# Shaping a nanobody against a helix-two turn-helix domain

The target is an integration host factor-like helix-two turn-helix domain-containing protein from an Acidimicrobiales bacterium, possibly just one domain of it. The site is a mostly helical surface bordered by loops.

Target sequence: MQTSGEREAAYAHIAAVRSSWAGYKQRVIDGDLSYDEIFVIADEDPVLATMKLLPLIESIPEVGKVRSRRALEGCGIGEAVTVADVKGHDRAALRSALELGSE

Starting nanobody: DVQLQESGGGSVQAGGSLTLSCTASGLNVNETAMGWYRQAPGKERELIATILGDRLIFYKDSVQGRFIITRDNTGDNTKSTVTLQMNRLKPEDTAVYYCNTVDIDTFDFTWGQGTRVTVSS

Structure prediction before any mutation:
């Protein structure tokens, strides 16, 4: 067991971020985090803001991998974007392309 | 392979400022933490600041509020420049400063050759 301090702190920080990302994805899978809530929370949580968007949207019930990729392509949005990269007009366009309801 | 180019550093009087720069290529910005460690003579290398992506920042307590880390990425996310603005420098900040990258999936570290910073009283 090492007392390496600074190296251990870097590993712990990265591991905590990855754990939080997995938690957000699971909430989407479970239906406990909606498309709109993702963007609202990301304004106050930089951990969610830095997460890639594709894993989140493809986890939305009844959307899946094919619809997610087609929606991004149709909106001109890259598959490697983070939540923070997607702004106002693109959020609305993507919602519509994913067939998520009103608006 | 990740390639690092370091610049900046030098000598300054206490209270002064210096800027360190580090450009990394051959990486994916969203999958890589970049940061700065320092090593003073006779001491262990210590993490000073790290940034994951473009906004997940960590600072060591002793530099919090004095040092500012920022990251500029190319549009294709394959090249990244990290800048460490060091303000209100103290003699105890004298060290060799090492830029590094960490892949968040593999925990592979890449180290720069080091940049000397000397702060005189």
């Amino acid at each position: 067991m090492q007392t390496s301090g600074e190296r251990e702190a870097a590993y712990a920080h990265i591991a905590a971020v990855r754990s939080s990302w997995a938690g957000y994805k699971q909430r989407v899978i479970d239906g406990d985090l909606s498309y709109d809530e993702i963007f609202v929370i990301a304004d106050e949580d930089p951990v969610l803001a830095t997460m890639k968007l594709l894993p989140l949207i493809e986890s939305i019930p009844e959307v899946g991998k094919v619809r997610s990729r087609r929606a991004l392509e149709g909106c001109g949005i890259g598959e490697a974007v983070t939540v923070a990269d997607v702004k106002g007009h693109d959020r609305a366009a993507l919602r519509s392309a994913l067939e998520l309801g009103s608006e | 392979d990740v390639q690092l180019q370091e610049s900046g550093g030098g000598s300054v009087q206490a209270g002064g400022s210096l800027t360190l720069s580090c450009t990394a290529s051959g990486l994916n910005v969203n999958e890589t933490a970049m940061g700065w460690y320092r090593q003073a003579p006779g001491k262990e290398r210590e993490l000073i600041a790290t940034i994951l992506g473009d906004r997940l920042i960590f600072y060591k307590d002793s530099v919090q509020g004095r040092f500012i880390i920022t990251r500029d990425n190319t549009g294709d996310n394959t090249k990244s420049t990290v800048t460490l603005q060091m303000n209100r420098l103290k003699p105890e900040d004298t060290a060799v400063y090492y830029c590094n990258t960490v892949d968040i999936d593999t925990f592979d570290f890449t180290w720069g050759q080091g940049t000397r910073v000397t702060v005189s009283s």

Structures and outcomes here are all computed by prediction, with no assay behind them. Residues are numbered sequentially along each chain, without an antibody numbering scheme.

Every change is made in the binder. Each mutant is compared with the current lead, initially the starting nanobody, and its changes are kept only if it is predicted to do better.

## The CDR loops against the target's helices

Would alanine in place of Leu52, with leucine in place of Phe109, disrupt predicted binding? Leu52 in CDR2 rests on the target's Val17 and Trp21, and Phe109 in CDR3 on its Arg7.

Result: Yes, predicted binding is disrupted. The mutant has no reliable placement on the target. Both changes remove hydrophobic surface, and either could be responsible.

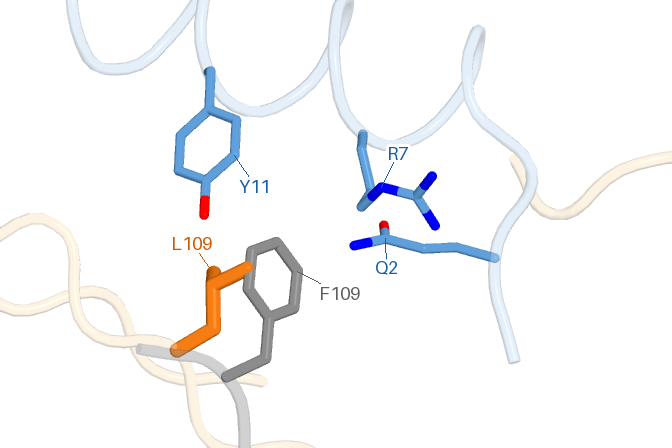
Leucine in place of Phe109 near target Gln2, Arg7 and Tyr11, with the old side chain gray, the new one orange and target residues blue. In every panel, a dashed line is a polar contact in that particular model; a bond that most other predictions lack is treated as absent in the text.

Imagine the current lead with tyrosine in place of Arg55, a CDR2 residue lying against the target's Pro46 and Thr50. How would its predicted affinity compare?

Result: Lower predicted affinity, and no trustworthy arrangement of the complex. A stiff ring may be unable to follow this surface as arginine's long, flexible chain does.

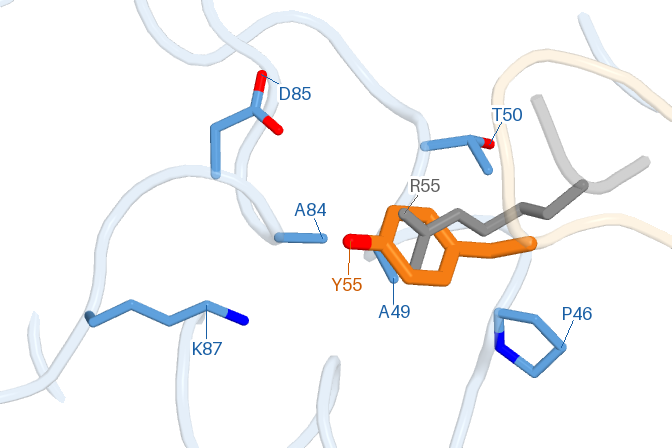
Tyrosine in place of Arg55, with target Pro46, Ala49 and Thr50.

Which direction does predicted binding move with leucine in place of Val102, a CDR3 residue touching the target's Ile14?

Result: Nowhere; the prediction stays flat. Leucine keeps Ile14 and reaches the target's Tyr11, while the binder's Phe107 gains a backbone hydrogen bond to target Arg7. There seems to be room for a larger side chain, but no reward.

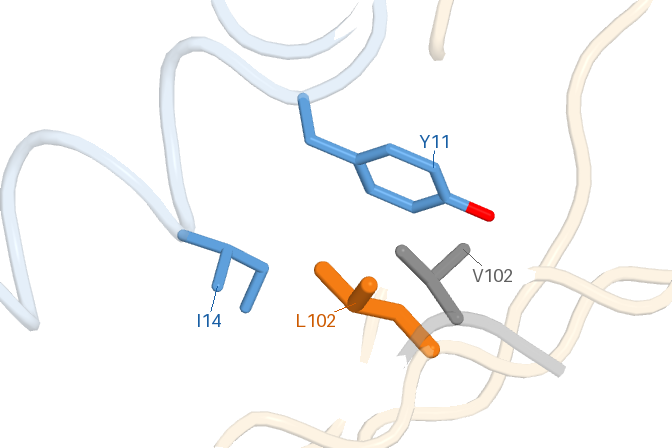
Leucine in place of Val102, with target Tyr11 and Ile14.

Would lysine in place of Phe107 help or hurt the modelled interaction? This CDR3 ring sits against the target's Tyr11 and Ile14.

Result: It hurts, leaving the modelled binding position uncertain. Lysine probably fails because it removes a broad nonpolar face and brings a charge to a hydrophobic patch.

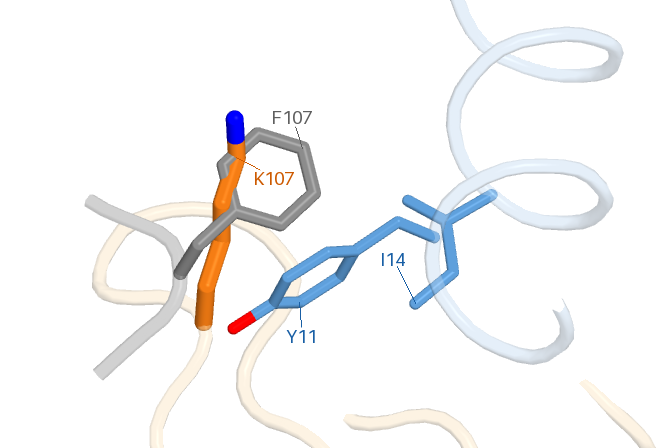
Lysine in place of Phe107, with target Tyr11 and Ile14.

Is predicted binding preserved, improved or reduced with arginine in place of Asn30 and phenylalanine in place of Arg55? Asn30 in CDR1 touches the target's Thr82, and Arg55 its Pro46 and Thr50.

Result: Reduced, with no dependable complex predicted. This echoes the earlier ring at position 55, although the change at 30 could also contribute.

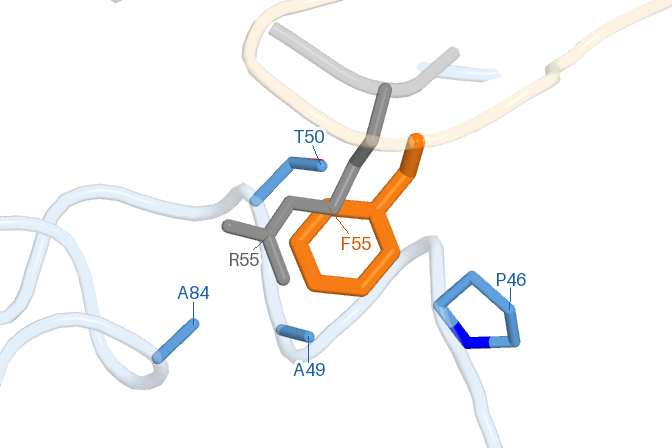
Phenylalanine in place of Arg55, with target Pro46, Ala49 and Thr50.

Would serine in place of Ala33, with phenylalanine in place of Leu56, disrupt predicted binding? Ala33 in CDR1 only grazes the target's Ile14. Leu56 in CDR2 nestles among its Val17, Pro46, Val47 and Thr50.

Result: Yes, predicted binding suffers, and the mutant finds no convincing fit. The ring may crowd that pocket, or serine may be too polar beside Ile14.

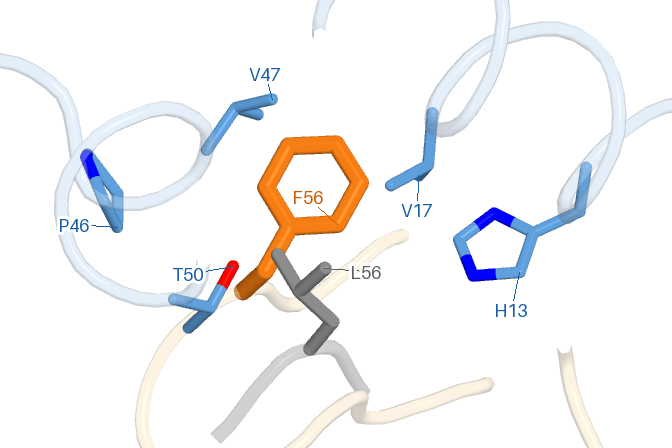
Phenylalanine in place of Leu56, with target Val17, Pro46, Val47 and Thr50.

Suppose CDR3 carries glycine in place of Asp105 and lysine in place of Phe107. Asp105 forms a salt bridge with the target's Arg18, and Phe107 covers its Tyr11 and Ile14. How would predicted affinity compare?

Result: Lower than the current lead's, with the predicted placement again in doubt. Lysine was harmful alone, so this says little about glycine or the salt bridge.

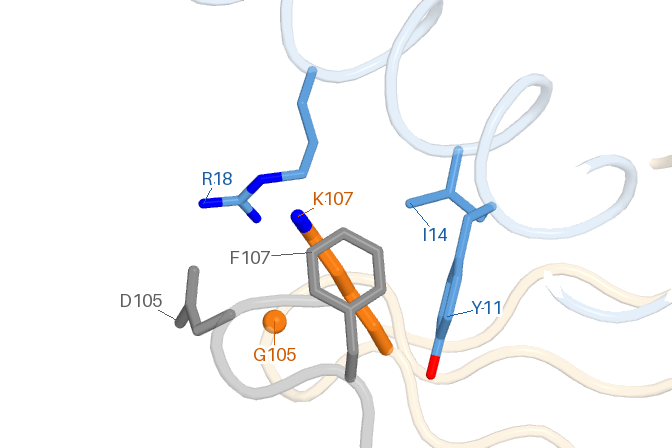
Lysine in place of Phe107 and glycine in place of Asp105, with target Tyr11, Ile14 and Arg18.

## CDR2 and the surface around the target's His13

Which way does predicted binding move with tyrosine in place of Phe58, a CDR2 residue with no consistent target contact?

Result: Upward in the prediction, and this mutant becomes the current lead. Tyr58 meets the target's Ala9 and His13. The binder's Leu47 now touches target Ala9 and Ala10, and the backbone of its Leu56 hydrogen-bonds to His13. The gain may come from this whole edge settling closer, since no hydrogen bond appears for the new hydroxyl.

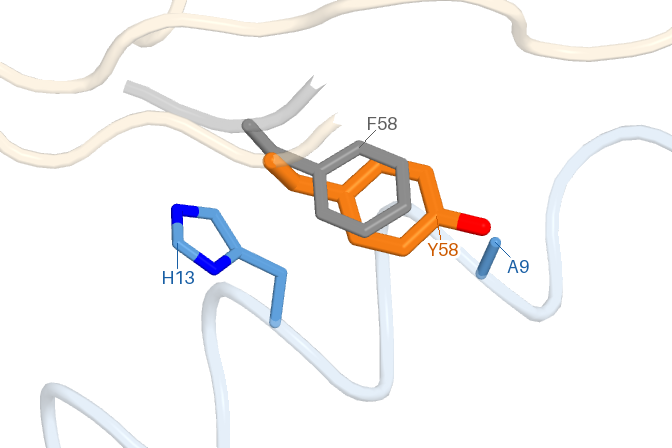
Tyrosine in place of Phe58, with target Ala9 and His13.

Would leucine in place of Thr50 help or hurt the modelled interaction? The binder's Thr50, in CDR2, lies against the target's His13.

Result: It helps in the model, so Leu50 joins Tyr58 in the current lead. Leucine spans the target's Ala10 and His13, and the binder's Leu52 gains contact with target Trp21. A longer nonpolar side chain plausibly fills the space above the small alanine.

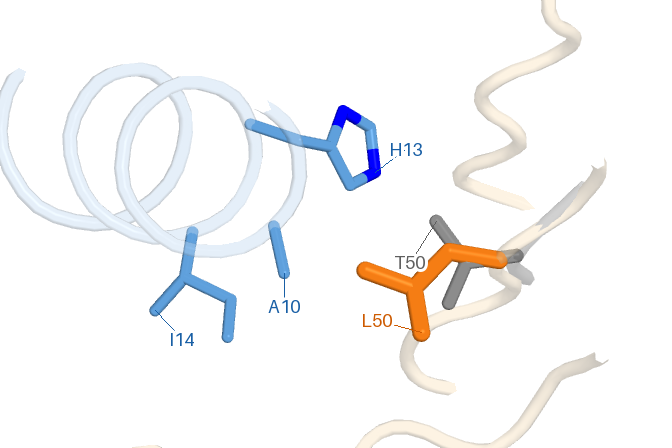
Leucine in place of Thr50, with target Ala10, His13 and Ile14.

Is predicted binding preserved, improved or reduced with lysine in place of Leu50 and tryptophan in place of Asp105? Leu50 covers the target's Ala10 and His13, while Asp105 pairs with its Arg18.

Result: Predicted binding is reduced. Lysine keeps His13 and hydrogen-bonds to Ala10's backbone; tryptophan trades the salt bridge for packing against target Arg18 and Trp21. The binder's Ala33, Leu47 and Leu52 lose contact with target Ile14, Ala10 and Trp21, respectively. Either a partly buried charge or the bulky ring could be loosening the fit.

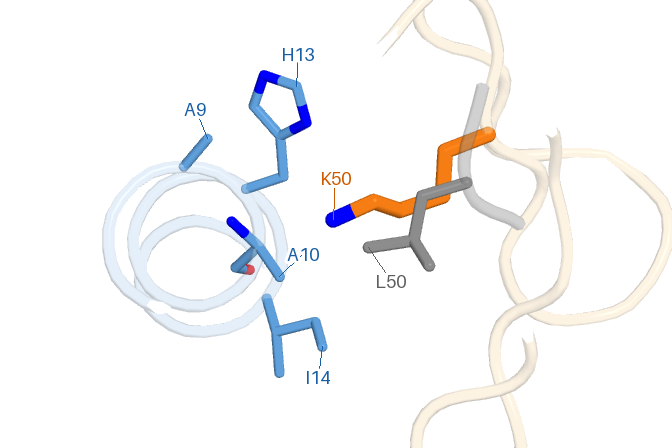
Lysine in place of Leu50, with target Ala10, His13 and Ile14.

Would isoleucine in place of both Leu50 and Asp105 disrupt predicted binding? Again, the old residues contact the target's Ala10 and His13, and its Arg18, respectively.

Result: No, predicted binding looks undisturbed. Ile50 keeps leucine's partners, Ile105 merely brushes Arg18, and the binder's Asn30 picks up target Lys52. The salt bridge appears dispensable here, unless other effects offset its loss.

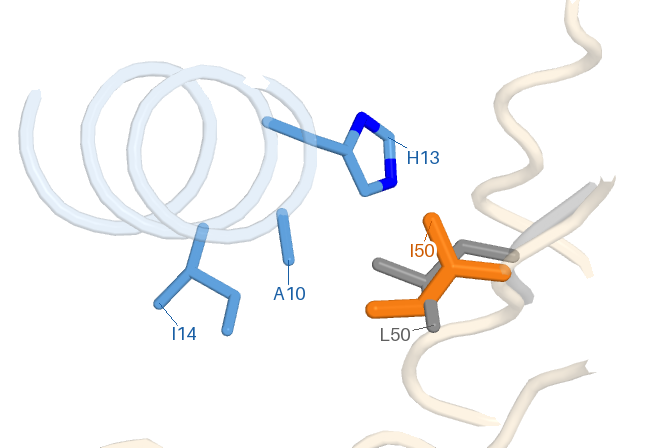
Isoleucine in place of Leu50, with target Ala10, His13 and Ile14.

Imagine valine in place of Leu56 and phenylalanine in place of Tyr58. Leu56 touches the target's Val17, Pro46, Val47 and Thr50, with a backbone hydrogen bond to His13. Tyr58 rests on target Ala9 and His13. How would predicted affinity compare?

Result: Higher predicted affinity. The current lead now has Leu50, Val56 and the original Phe58. Valine gives up Val17 and the hydrogen bond, while phenylalanine lies on His13 and Val17. The binder's Ala33 loses target Ile14. A shorter residue at 56 may let the ring move in, but neither change can be credited alone.

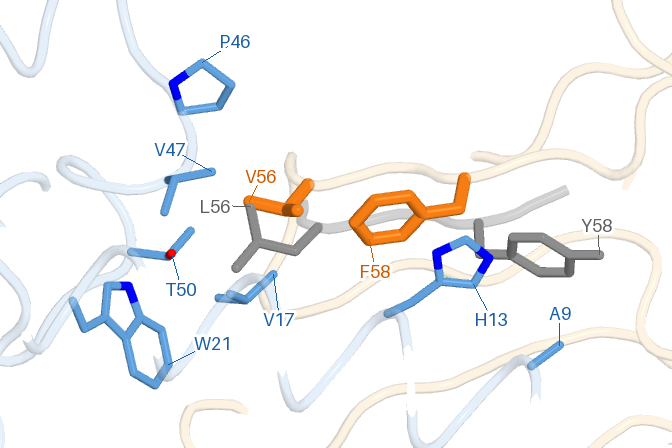
Valine in place of Leu56 and phenylalanine in place of Tyr58, with target His13, Val17, Pro46 and Val47.

## Along the target's helix from Glu6 to Trp21

Which direction does predicted binding move with isoleucine in place of Leu50 and tyrosine in place of Phe109? Leu50 contacts the target's Ala10 and His13, and Phe109 now its Arg7, Ala10 and Tyr11.

Result: Downward in the prediction. Ile50 adds target Ile14, while Tyr109 hydrogen-bonds to Arg7's backbone but leaves Tyr11. In the binder's framework, Tyr37 loses a hydrogen bond and Arg45 a salt bridge, both to target Glu6. Tyrosine is the likelier cause, since Ile50 appeared tolerable earlier, though it is not tested alone.

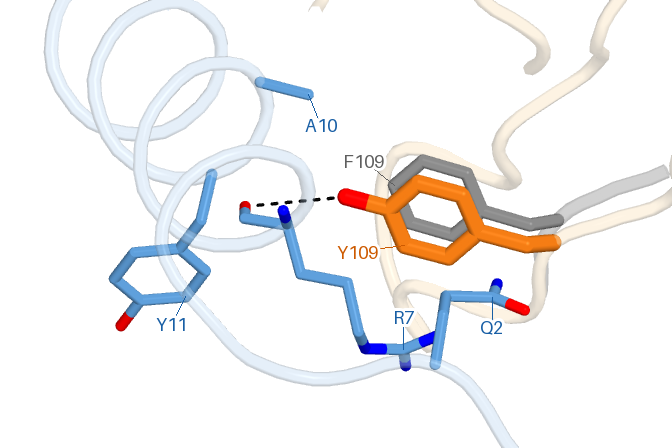
Tyrosine in place of Phe109, with target Arg7, Ala10 and Tyr11.

Would isoleucine in place of Val102, which touches the target's Ile14, help or hurt the modelled interaction?

Result: Neither, really, in the model. Isoleucine keeps the same partner. As with leucine, the extra carbon seems to add little to what valine supplies.

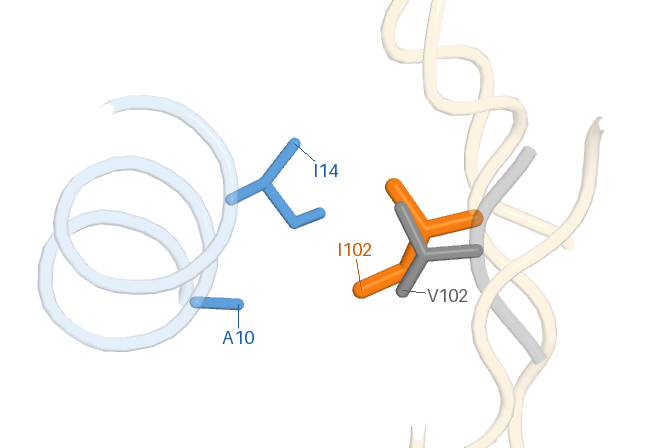
Isoleucine in place of Val102, with target Ala10 and Ile14.

Is predicted binding preserved, improved or reduced with asparagine in place of Phe58, whose ring lies on the target's His13 and Val17?

Result: Predicted binding is preserved. Asparagine keeps His13 and loses Val17, suggesting that the current lead does not depend on an aromatic ring here.

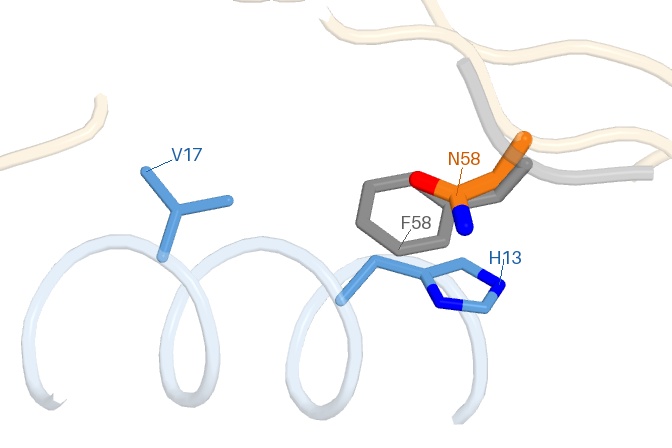
Asparagine in place of Phe58, with target His13 and Val17.

Would aspartate in place of Glu31, with glutamine in place of Ile104, disrupt predicted binding? Glu31 in CDR1 forms a salt bridge with the target's Lys52. Ile104 in CDR3 touches target Ile14 and Trp21, and its backbone hydrogen-bonds to Arg18.

Result: No, predicted binding is enhanced, and both changes enter the current lead. The salt bridge and backbone hydrogen bond survive, but Gln104 gives up isoleucine's packing. The binder's Ala33 and Leu52 gain target Ile14, with Leu52 leaving Trp21. The loops may be reseating around Ile14, though the contacts do not clearly explain the gain or single out either change.

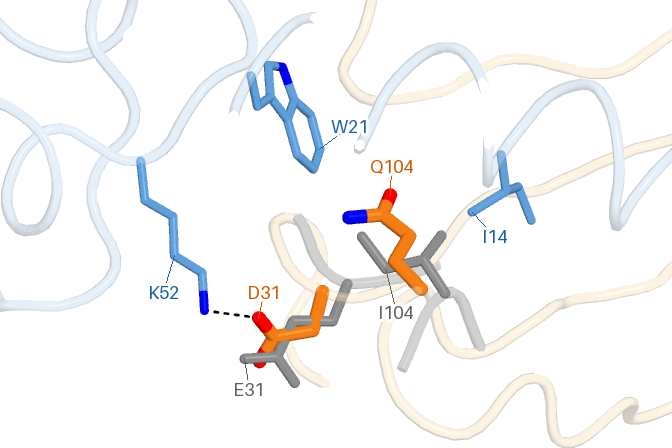
Glutamine in place of Ile104 and aspartate in place of Glu31, with target Ile14, Trp21 and Lys52.

## The target's Pro46 patch and neighboring loops

Consider leucine in place of Val56, which sits against the target's Pro46, Val47 and Thr50. How would predicted affinity compare?

Result: Comparable, with the prediction roughly unchanged. Leucine regains target Val17, while the binder's Leu52 loses target Ile14, perhaps an even trade. Either aliphatic residue suits this version of the pocket.

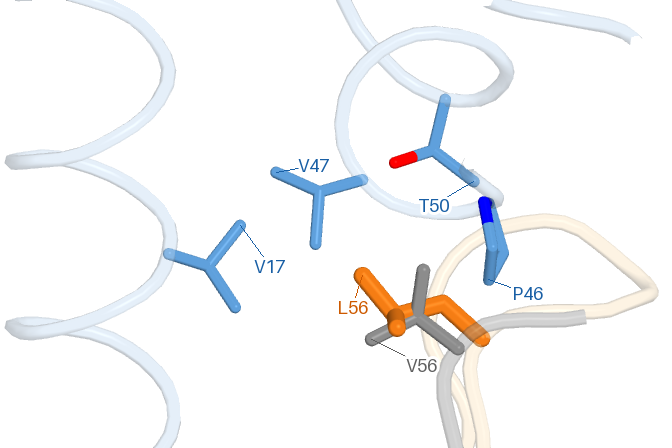
Leucine in place of Val56, with target Val17, Pro46, Val47 and Thr50.

Which way does predicted binding move with glutamine in place of Asn30 and methionine in place of Val102? Asn30 now touches the target's Thr82 and hydrogen-bonds to its Asp85 and the backbone of Ala80. Val102 rests on target Ile14.

Result: Sharply downward in the prediction. Gln30 loses those bonds and only skims target Lys52 and Ala80. Met102 spreads across target Ala10, Tyr11 and Ile14, while the binder's Phe107 loses Ile14 and its Tyr37 loses the hydrogen bond to target Glu6. Glutamine may be too long for asparagine's bonding geometry, and methionine may displace its neighbors.

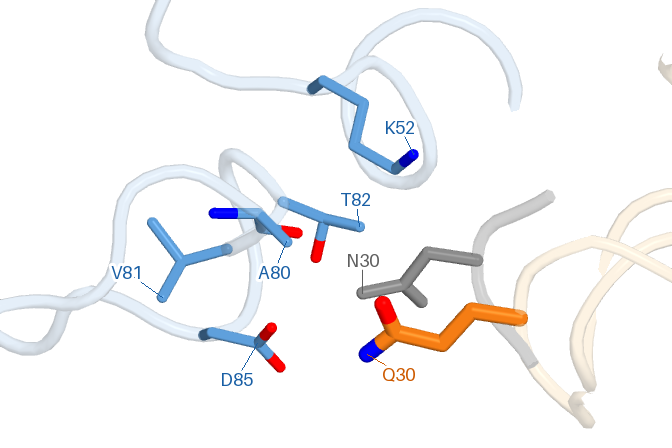
Glutamine in place of Asn30, with target Lys52, Ala80, Thr82 and Asp85.

Would serine in place of Asn28, with glutamine in place of Arg55, help or hurt the modelled interaction? Asn28 in CDR1 lightly touches the target's Ala80, and Arg55 lies along its Pro46 and Thr50.

Result: It hurts badly in the model. Ser28 has no lasting contact, and Gln55 keeps only target Thr50. The binder's Leu50, Leu52 and Val56 lose target His13, Ile14 and Pro46, respectively, although Leu52 gains target Trp21 and the binder's Ile57 reaches His13 and Val17. Losing arginine may shift all of CDR2, which would fit the other results at 55, but serine's share is unknown.

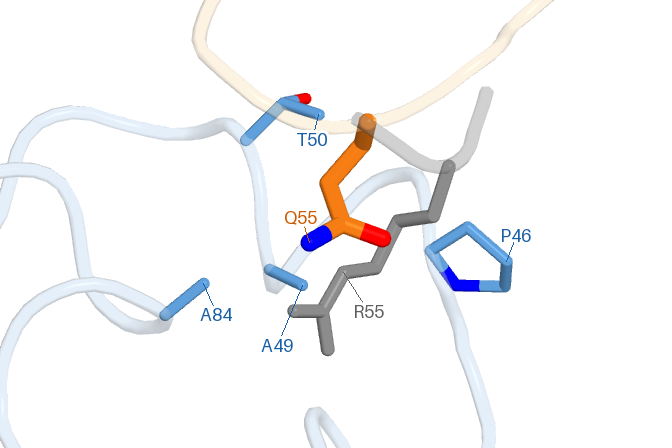
Glutamine in place of Arg55, with target Pro46, Ala49 and Thr50.

## The interface as a whole

The best design has aspartate in place of Glu31, leucine in place of Thr50, valine in place of Leu56 and glutamine in place of Ile104. It is predicted to bind far better than the starting nanobody, with a confidently modelled interface.

Final nanobody: DVQLQESGGGSVQAGGSLTLSCTASGLNVNDTAMGWYRQAPGKERELIALILGDRVIFYKDSVQGRFIITRDNTGDNTKSTVTLQMNRLKPEDTAVYYCNTVDQDTFDFTWGQGTRVTVSS

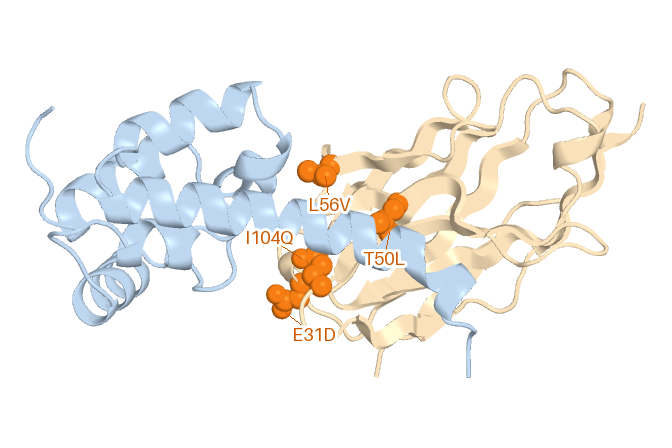
The whole final complex, with the target pale blue, the binder pale orange and the side chains that differ from the start as orange spheres.

The predictions favor nonpolar cover for the target's helix from Arg7 to Val17. On the binder, that means leucine at 50 and 52, a compact aliphatic residue at 102, and phenylalanine at 107 and 109. Against the target's Pro46 patch, they favor arginine at binder position 55 and valine or leucine at 56.

The favored design also has polar anchors: Asn30 to target Ala80 and Asp85, Asp31 to target Lys52, and framework Tyr37 and Arg45 to target Glu6. Gln104 and Asp105 meet target Arg18, although that salt bridge seems optional. Binder position 58 accepts a ring or asparagine, depending on its surroundings.

The predictions argue most directly against tyrosine at binder position 55 and lysine at 107. Paired changes also counsel caution with other replacements at 55 or 109, longer residues at 30, lysine at 50, alanine at 52, a ring at 56 and methionine at 102. Added contacts are not enough on their own: the predictions favor side chains that fit while keeping the rest of the interface seated.